# Minibinder interface replacements against Nocardia RutF

The target was the flavin reductase (DIM6/NTAB) family NADH-FMN oxidoreductase RutF, from Nocardia.

Target sequence: MFHRARRYLTRLGVVAARALRRHRSVLVTVYLANDPLALITGYTPGTALTLADRFDLDLTPRLADTALLERVFARDTGGPDDVVLGRIFDALNDHPEPGDEHLTTRWYSGGRRSLSVGDVVALSGRHYACAPIGWEPIAAPD

Starting minibinder: MKELYEKYKVPPEYQKLLDEIEELLKKEAKKLGSEEIYRRQMRGIFEVLQHFGGEELRKIYEFLKKKYQ

Backbone model:
């Protein structure tokens, strides 16, 4: 009995850790605007976009405890997506946070310009346009 | 601006245009109280010149002139 229960508890711990890791990532899709005015004044419906990249982003906290992350998400950041979008923006502007350097390398190896105003990022099915101030939720392009 | 013109290899015929764009964007950013808007918009201006060309930049200048004056 004790050996079986201990083995089950160990396996439940592994399954739970894997499930938490899976729930802590998001599919990122990045579109670059092909309309030069959008780079200055922002995305509008009908702005021509090019799919530039798609990748999974690990959201697991790296060096911050959960309480700090909850304070960041609860403060005047516009919610959890704004924190993730800021992290993506920094990496795709050659200022990656520690641990994101591979995103920067991947992005520029494709010969792309830096992410800017007018461009669109999707976090799973949630689409956001990079605005002159922050990020604007938008309907899915197309 | 002089360092950016050398860094981006800006042709001399566009440097005066870029100076005028900068002045318009500074005025607008001051009204909005946001240095970040100015920085993001000026970076977009250099991106337009590099990736879309000077003719597109002139069209954007005329648009901004109407909008902000």

However plausible they look, the structures and binding effects described here were all computed, and none was measured.

## The surface around target Ile40

The first candidate carried I60F in binder helix 4, where Ile60 had rested against target Pro36, Leu37 and Ile40. With this replacement, the binder ended up worse in predicted binding than the starting design. No reliable bound arrangement emerged, so it is only a guess that the rigid ring was too large for the site. The starting design remained the template, meaning the best design so far, on which the next candidate was built.

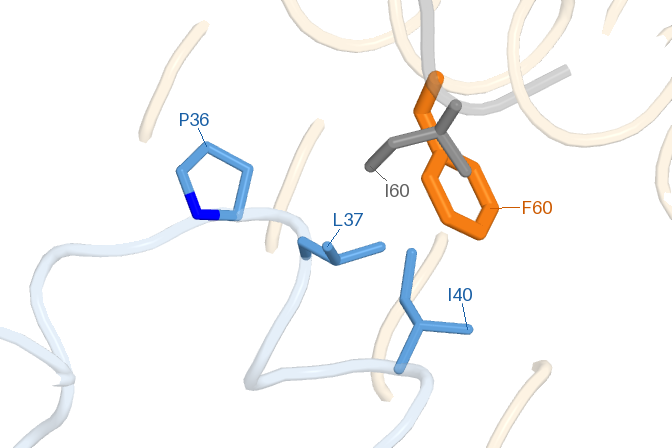
I60F is shown beside target Pro36, Leu37 and Ile40, with the old side chain gray, the new one orange and the target's residues blue. The close-ups each come from a single predicted structure, whose polar contacts are dashed; the text goes by what most predictions agree on, which may be fewer bonds.

G44N added a side chain in binder helix 3, where Gly44 had only grazed target Leu39 and Ile40. Predicted affinity stood below that of the template. This complex could not be modelled with confidence either, though glycine may have allowed a close approach that asparagine obstructed.

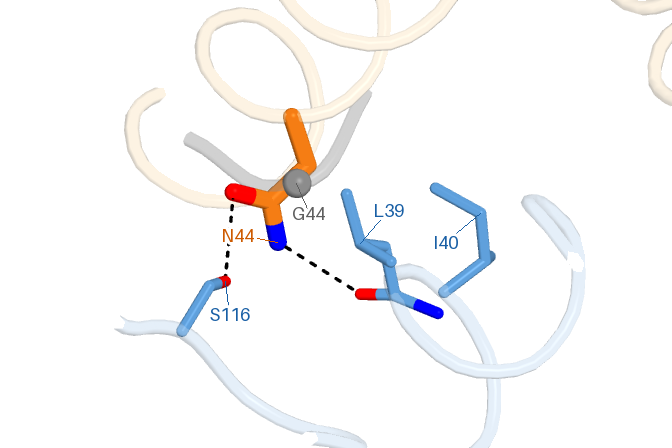
G44N is shown with target Leu39, Ile40 and Ser116.

## Helix 3 beside target Phe89 and Ser114

R43I replaced binder Arg43, a helix 3 residue that had hydrogen-bonded to target Asn93. The prediction: a better binder, which became the template. Ile43 lay against target Phe89. Elsewhere, binder Arg40 gained a hydrogen bond to the backbone of target Gly134, while binder Glu47 met target Arg113 and hydrogen-bonded to Ser114. A compact hydrocarbon against an aromatic ring was probably worth more than a polar link from a long, flexible side chain.

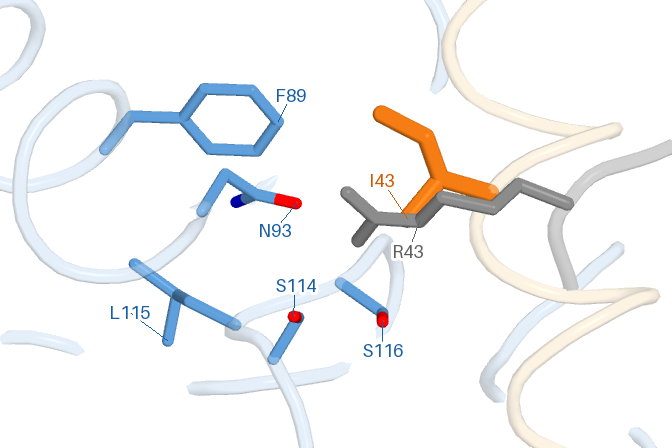
R43I is shown with target Phe89, Asn93 and Ser114 to Ser116.

E47Y altered binder Glu47, one turn along the helix, which had touched target Arg113 and hydrogen-bonded to the backbone and side chain of Ser114. Under this replacement, the modelled interface became much weaker. Tyr47 kept those hydrogen bonds and the Arg113 contact, but its packing moved from target Ser114 to Ser116, and binder Val48 reached target Ile40. The ring's bulk may have made the helix sit less comfortably on this loop.

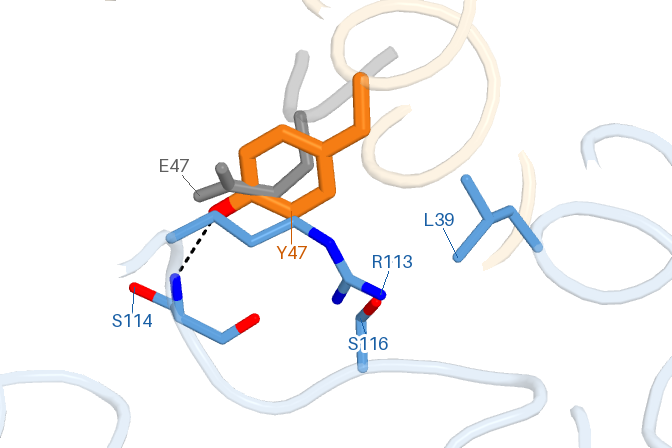
E47Y is shown with target Leu39, Arg113, Ser114 and Ser116.

E47H put a smaller ring in place of the same glutamate, opposite target Arg113 and Ser114. This candidate ended up binding far worse in the prediction. His47 touched both residues without hydrogen-bonding to Ser114, and binder Val48 again met target Ile40. Histidine apparently fitted the loop poorly too.

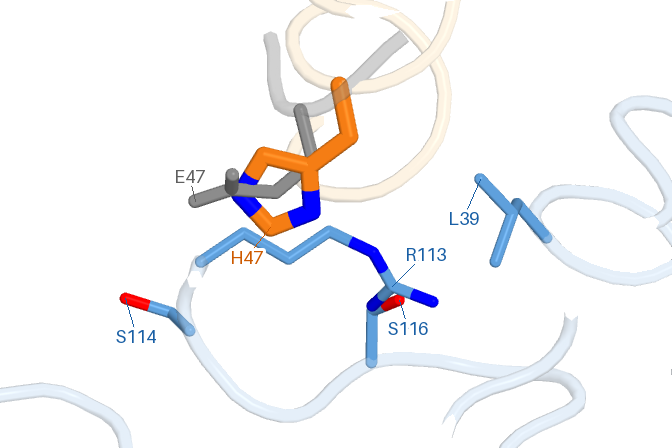
E47H is shown with target Leu39, Arg113, Ser114 and Ser116.

I43N exchanged binder Ile43, the partner of target Phe89, for a small polar residue. Computed affinity fell below the template's. Asn43 merely brushed target Asn93, and a new contact between binder Phe63 and target Thr41 seemingly could not make up for the lost hydrophobic packing.

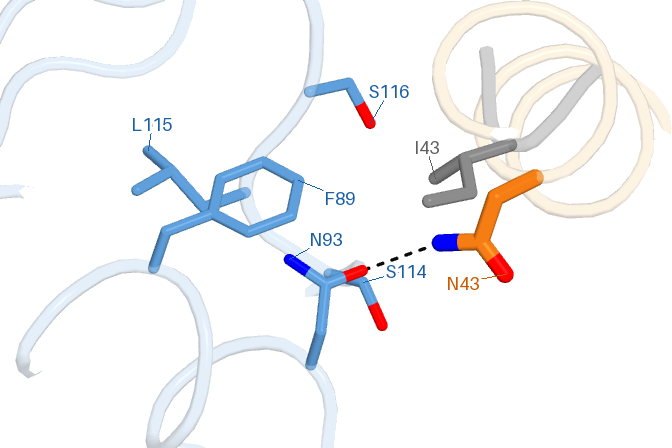
I43N is shown with target Phe89, Asn93 and Ser114 to Ser116.

## Along the target's Pro36 to Thr41 helix and the neighboring loop

E56L changed binder Glu56, which had leaned on target Pro36 from helix 4. The predicted result: a far worse binder. With no trustworthy model of the complex, the contacts could not explain why.

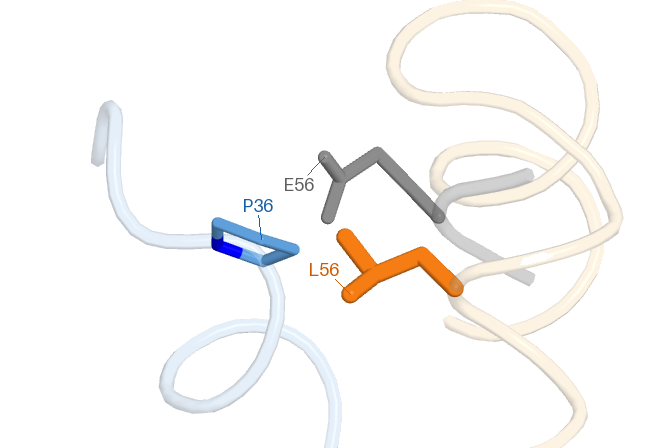
E56L is shown with target Pro36.

I45A trimmed binder Ile45, which had touched target Ile40 from helix 3. The interface was predicted to become much stronger, and this candidate took over as the template. Ala45 still reached target Ile40, while binder Arg40 picked up target Cys130 and binder Gln41 picked up target Pro132. Binder Ile37 lost its own contact with that proline, and binder Glu47 lost its hydrogen bond to the target Ser114 side chain. The isoleucine had probably been crowding the interface, so that removing bulk let the helix settle.

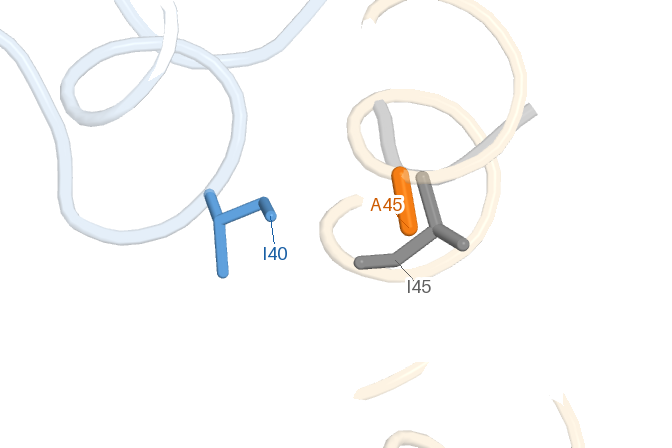
I45A is shown with target Ile40.

E47H was then applied to the Ala45 template, in which binder Glu47 lay against target Arg113. The binder ended up with poorer predicted binding. His47 touched target Ser114 instead, binder Val48 gained target Ile40, and binder Arg40 came away from target Phe89 and Cys130. This suggested that the ring disturbed packing well along the helix.

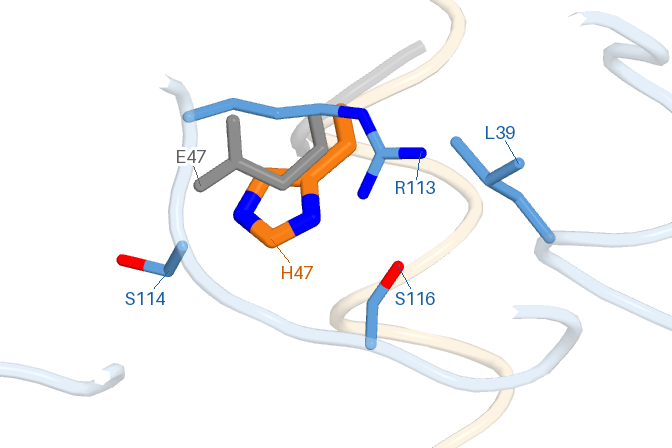
E47H is shown with target Leu39, Arg113, Ser114 and Ser116.

L25K placed a charge in binder helix 2, where Leu25 had made no consistent contact with the target. Expected affinity stood far below that of the template. Lys25 only skimmed target Ile40. Binder Glu47 and Val48 gained contacts, but binder Arg40 lost its packing against target Pro132, as did binder Gln41 against target Ile40. The leucine may have supported helix 3 from within the binder's core, a role poorly suited to lysine.

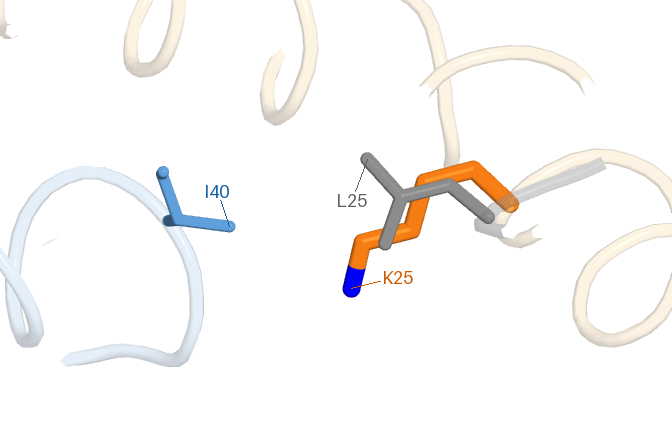
L25K is shown with target Ile40.

V48R replaced binder Val48, a helix 3 residue seated on target Pro36 and Leu39. The computed outcome: a much worse binder. Arg48 kept the Leu39 contact and hydrogen-bonded to target Ser116, but brought its positive charge close to target Arg113. Binder Gln41 and Ala45 also lost hold of target Ile40, with the glutamine's hydrogen bond moving to the backbone of Leu39. Repulsion and extra bulk both likely contributed.

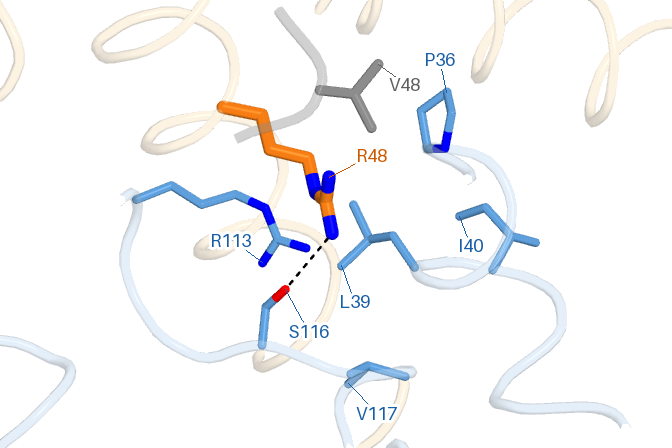
V48R is shown with target Pro36, Leu39, Ile40, Arg113, Ser116 and Val117.

## The target loops at Pro132 and Arg113

I37W enlarged binder Ile37, which in this template touched target Ile133 from helix 3. Under I37W, the modelled interface became far stronger, and the replacement was carried forward. Trp37 covered target Pro132 as well as Ile133. Binder Glu36 also met Ile133 and hydrogen-bonded to the backbone of target Gly134, and binder Ile43 regained a contact with target Phe89 that had lapsed. The broad indole ring probably suited this nonpolar stretch of loop well enough to outweigh some packing lost at binder Gln41, Ala45 and Ile60.

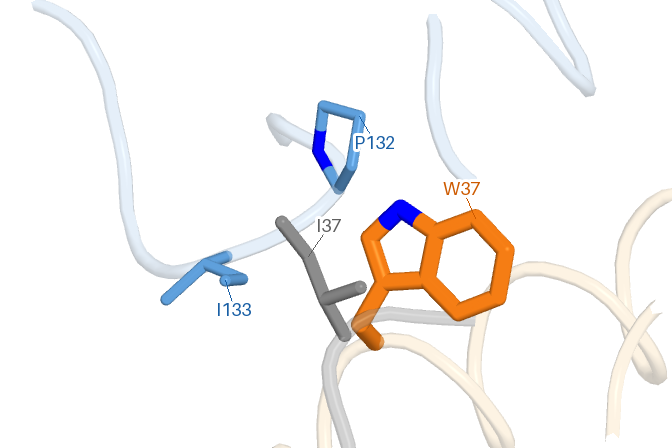
I37W is shown with target Pro132 and Ile133.

H51E introduced an acid in helix 3, where binder His51 had rested on target Arg113. This candidate ended up far worse in predicted binding. Glu51 still touched the arginine, but no salt bridge appeared. Binder Phe52 traded target Leu39 for Asp35, and binder Glu47 lost its hydrogen bond to the target Ser114 side chain, which had returned in this template. Histidine's flat ring may have been a better partner for the arginine than an opposite charge was.

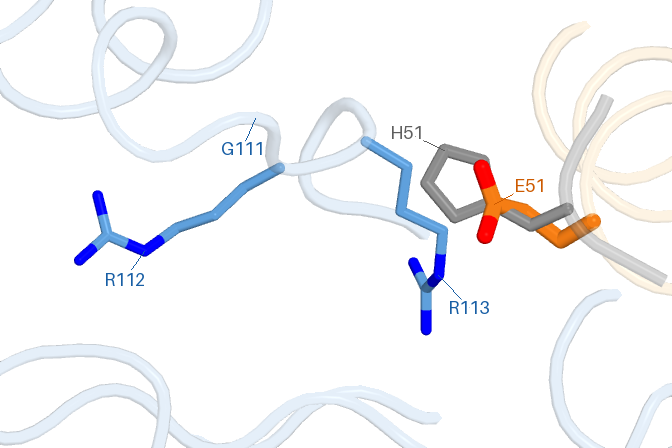
H51E is shown with target Gly111, Arg112 and Arg113.

E47H was next made in the Trp37 template, where binder Glu47 touched target Arg113 and hydrogen-bonded to the backbone and side chain of Ser114. Predicted affinity dropped far below the template's. His47 stayed against both residues but lost the hydrogen bonds. Binder Ile43 also left target Phe89, and binder Phe52 shifted from target Leu39 to Asp35, again suggesting that a ring here unsettled its neighbors.

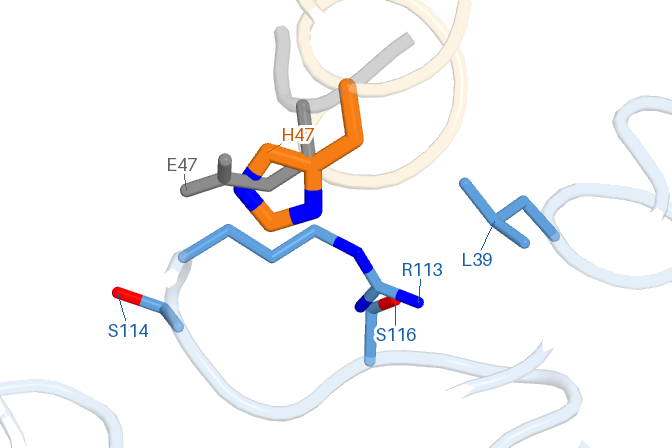
E47H is shown with target Leu39, Arg113, Ser114 and Ser116.

E47N swapped that same Ser114-bonded glutamate for a shorter, neutral amide. The prediction: essentially no change in binding, so the template kept Glu47. Asn47 held on to target Arg113 and the backbone hydrogen bond to Ser114, though not the side-chain one. Binder Ile43 added target Ser116, and binder Phe52 added target Asp35. The negative charge thus seemed dispensable, provided that a slim polar side chain could reach the loop backbone.

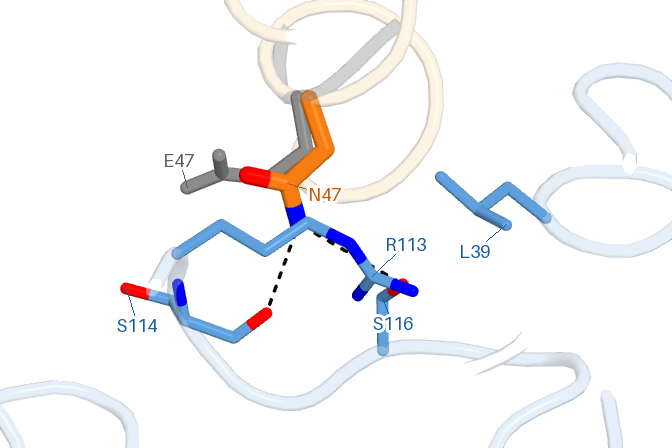
E47N is shown with target Leu39, Arg113, Ser114 and Ser116.

## Nonpolar contacts at target Leu37 and Phe89

F63W widened the ring of binder Phe63, which had lain on target Leu37 and Thr41 from helix 4. The computed interface became neither clearly stronger nor weaker, and Phe63 stayed in the template. Trp63 kept those contacts and added target Ile40, but binder Gln41 lost its hydrogen bond to that residue's backbone. The gain and the loss may have cancelled.

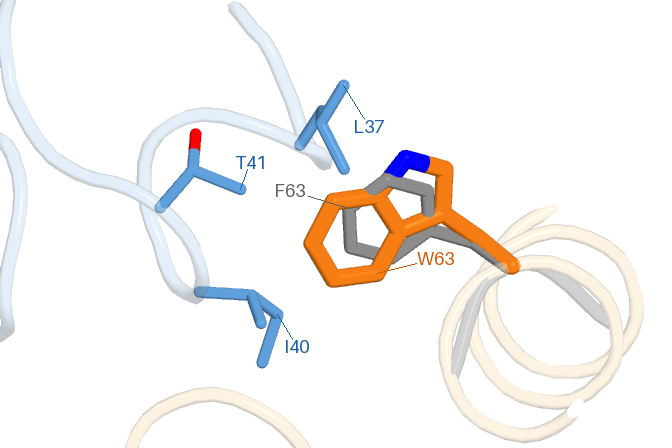
F63W is shown with target Leu37, Ile40 and Thr41.

I43F put an aromatic ring in place of binder Ile43, which had sat against target Phe89. The binder ended up worse in predicted binding. Phe43 lay on target Ser114 and Ser116 instead of Phe89. Binder Glu47 lost its packing and side-chain hydrogen bond with that Ser114, and binder Arg40 lost target Cys130. The ring was probably too large for isoleucine's place and intruded on the loop.

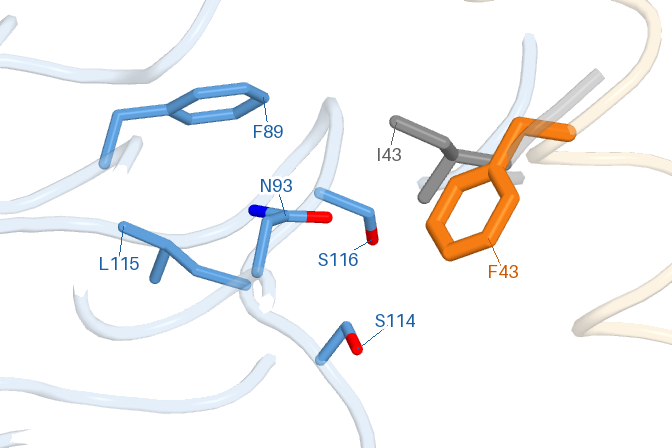
I43F is shown with target Phe89, Asn93 and Ser114 to Ser116.

## The whole interface

The best design overall carried R43I/I45A/I37W. It was predicted to bind far better than the start, and its interface was modelled with confidence.

Final sequence: MKELYEKYKVPPEYQKLLDEIEELLKKEAKKLGSEEWYRRQMIGAFEVLQHFGGEELRKIYEFLKKKYQ

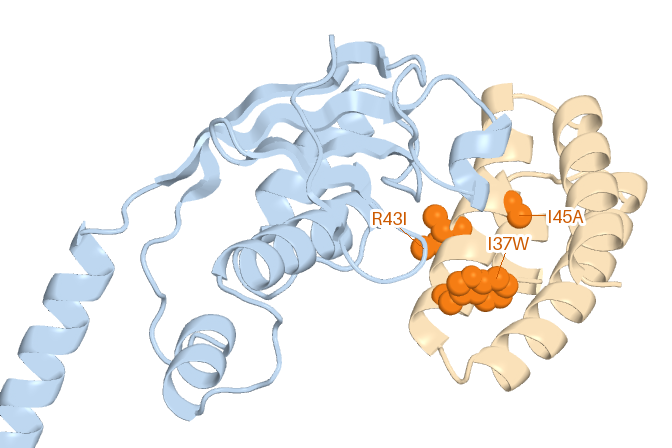
The final complex is shown with the target pale blue, the binder pale orange and the side chains that differ from the start as orange spheres.

The predictions favored an interface carried mainly by binder helix 3, with side-chain size matched to each site. That meant a broad aromatic at position 37 over target Pro132 and Ile133, a compact branched hydrophobe at 43 against target Phe89, and small residues at 44 and 45 near target Ile40. Beside target Arg113 and Ser114, they favored glutamate or asparagine at binder position 47, and histidine over glutamate at 51.

Several other positions were never varied but made contacts worth preserving. Binder Arg40 lay among target Phe89, Val117, Cys130 and Pro132 and hydrogen-bonded to the backbone of Ala131 and Gly134. Binder Glu36 and Gln41 also bonded to the target backbone, and binder Phe52 covered target Asn34, Pro36 and Leu39.

Along the target's Pro36 to Thr41 helix, the predictions favored keeping binder Val48, Glu56 and Ile60, with either phenylalanine or tryptophan at 63. They argued against rings at binder positions 43, 47 and 60, polar residues at 43, asparagine at 44, leucine at 56, a positive charge at 48 close to target Arg113, and lysine in place of binder Leu25.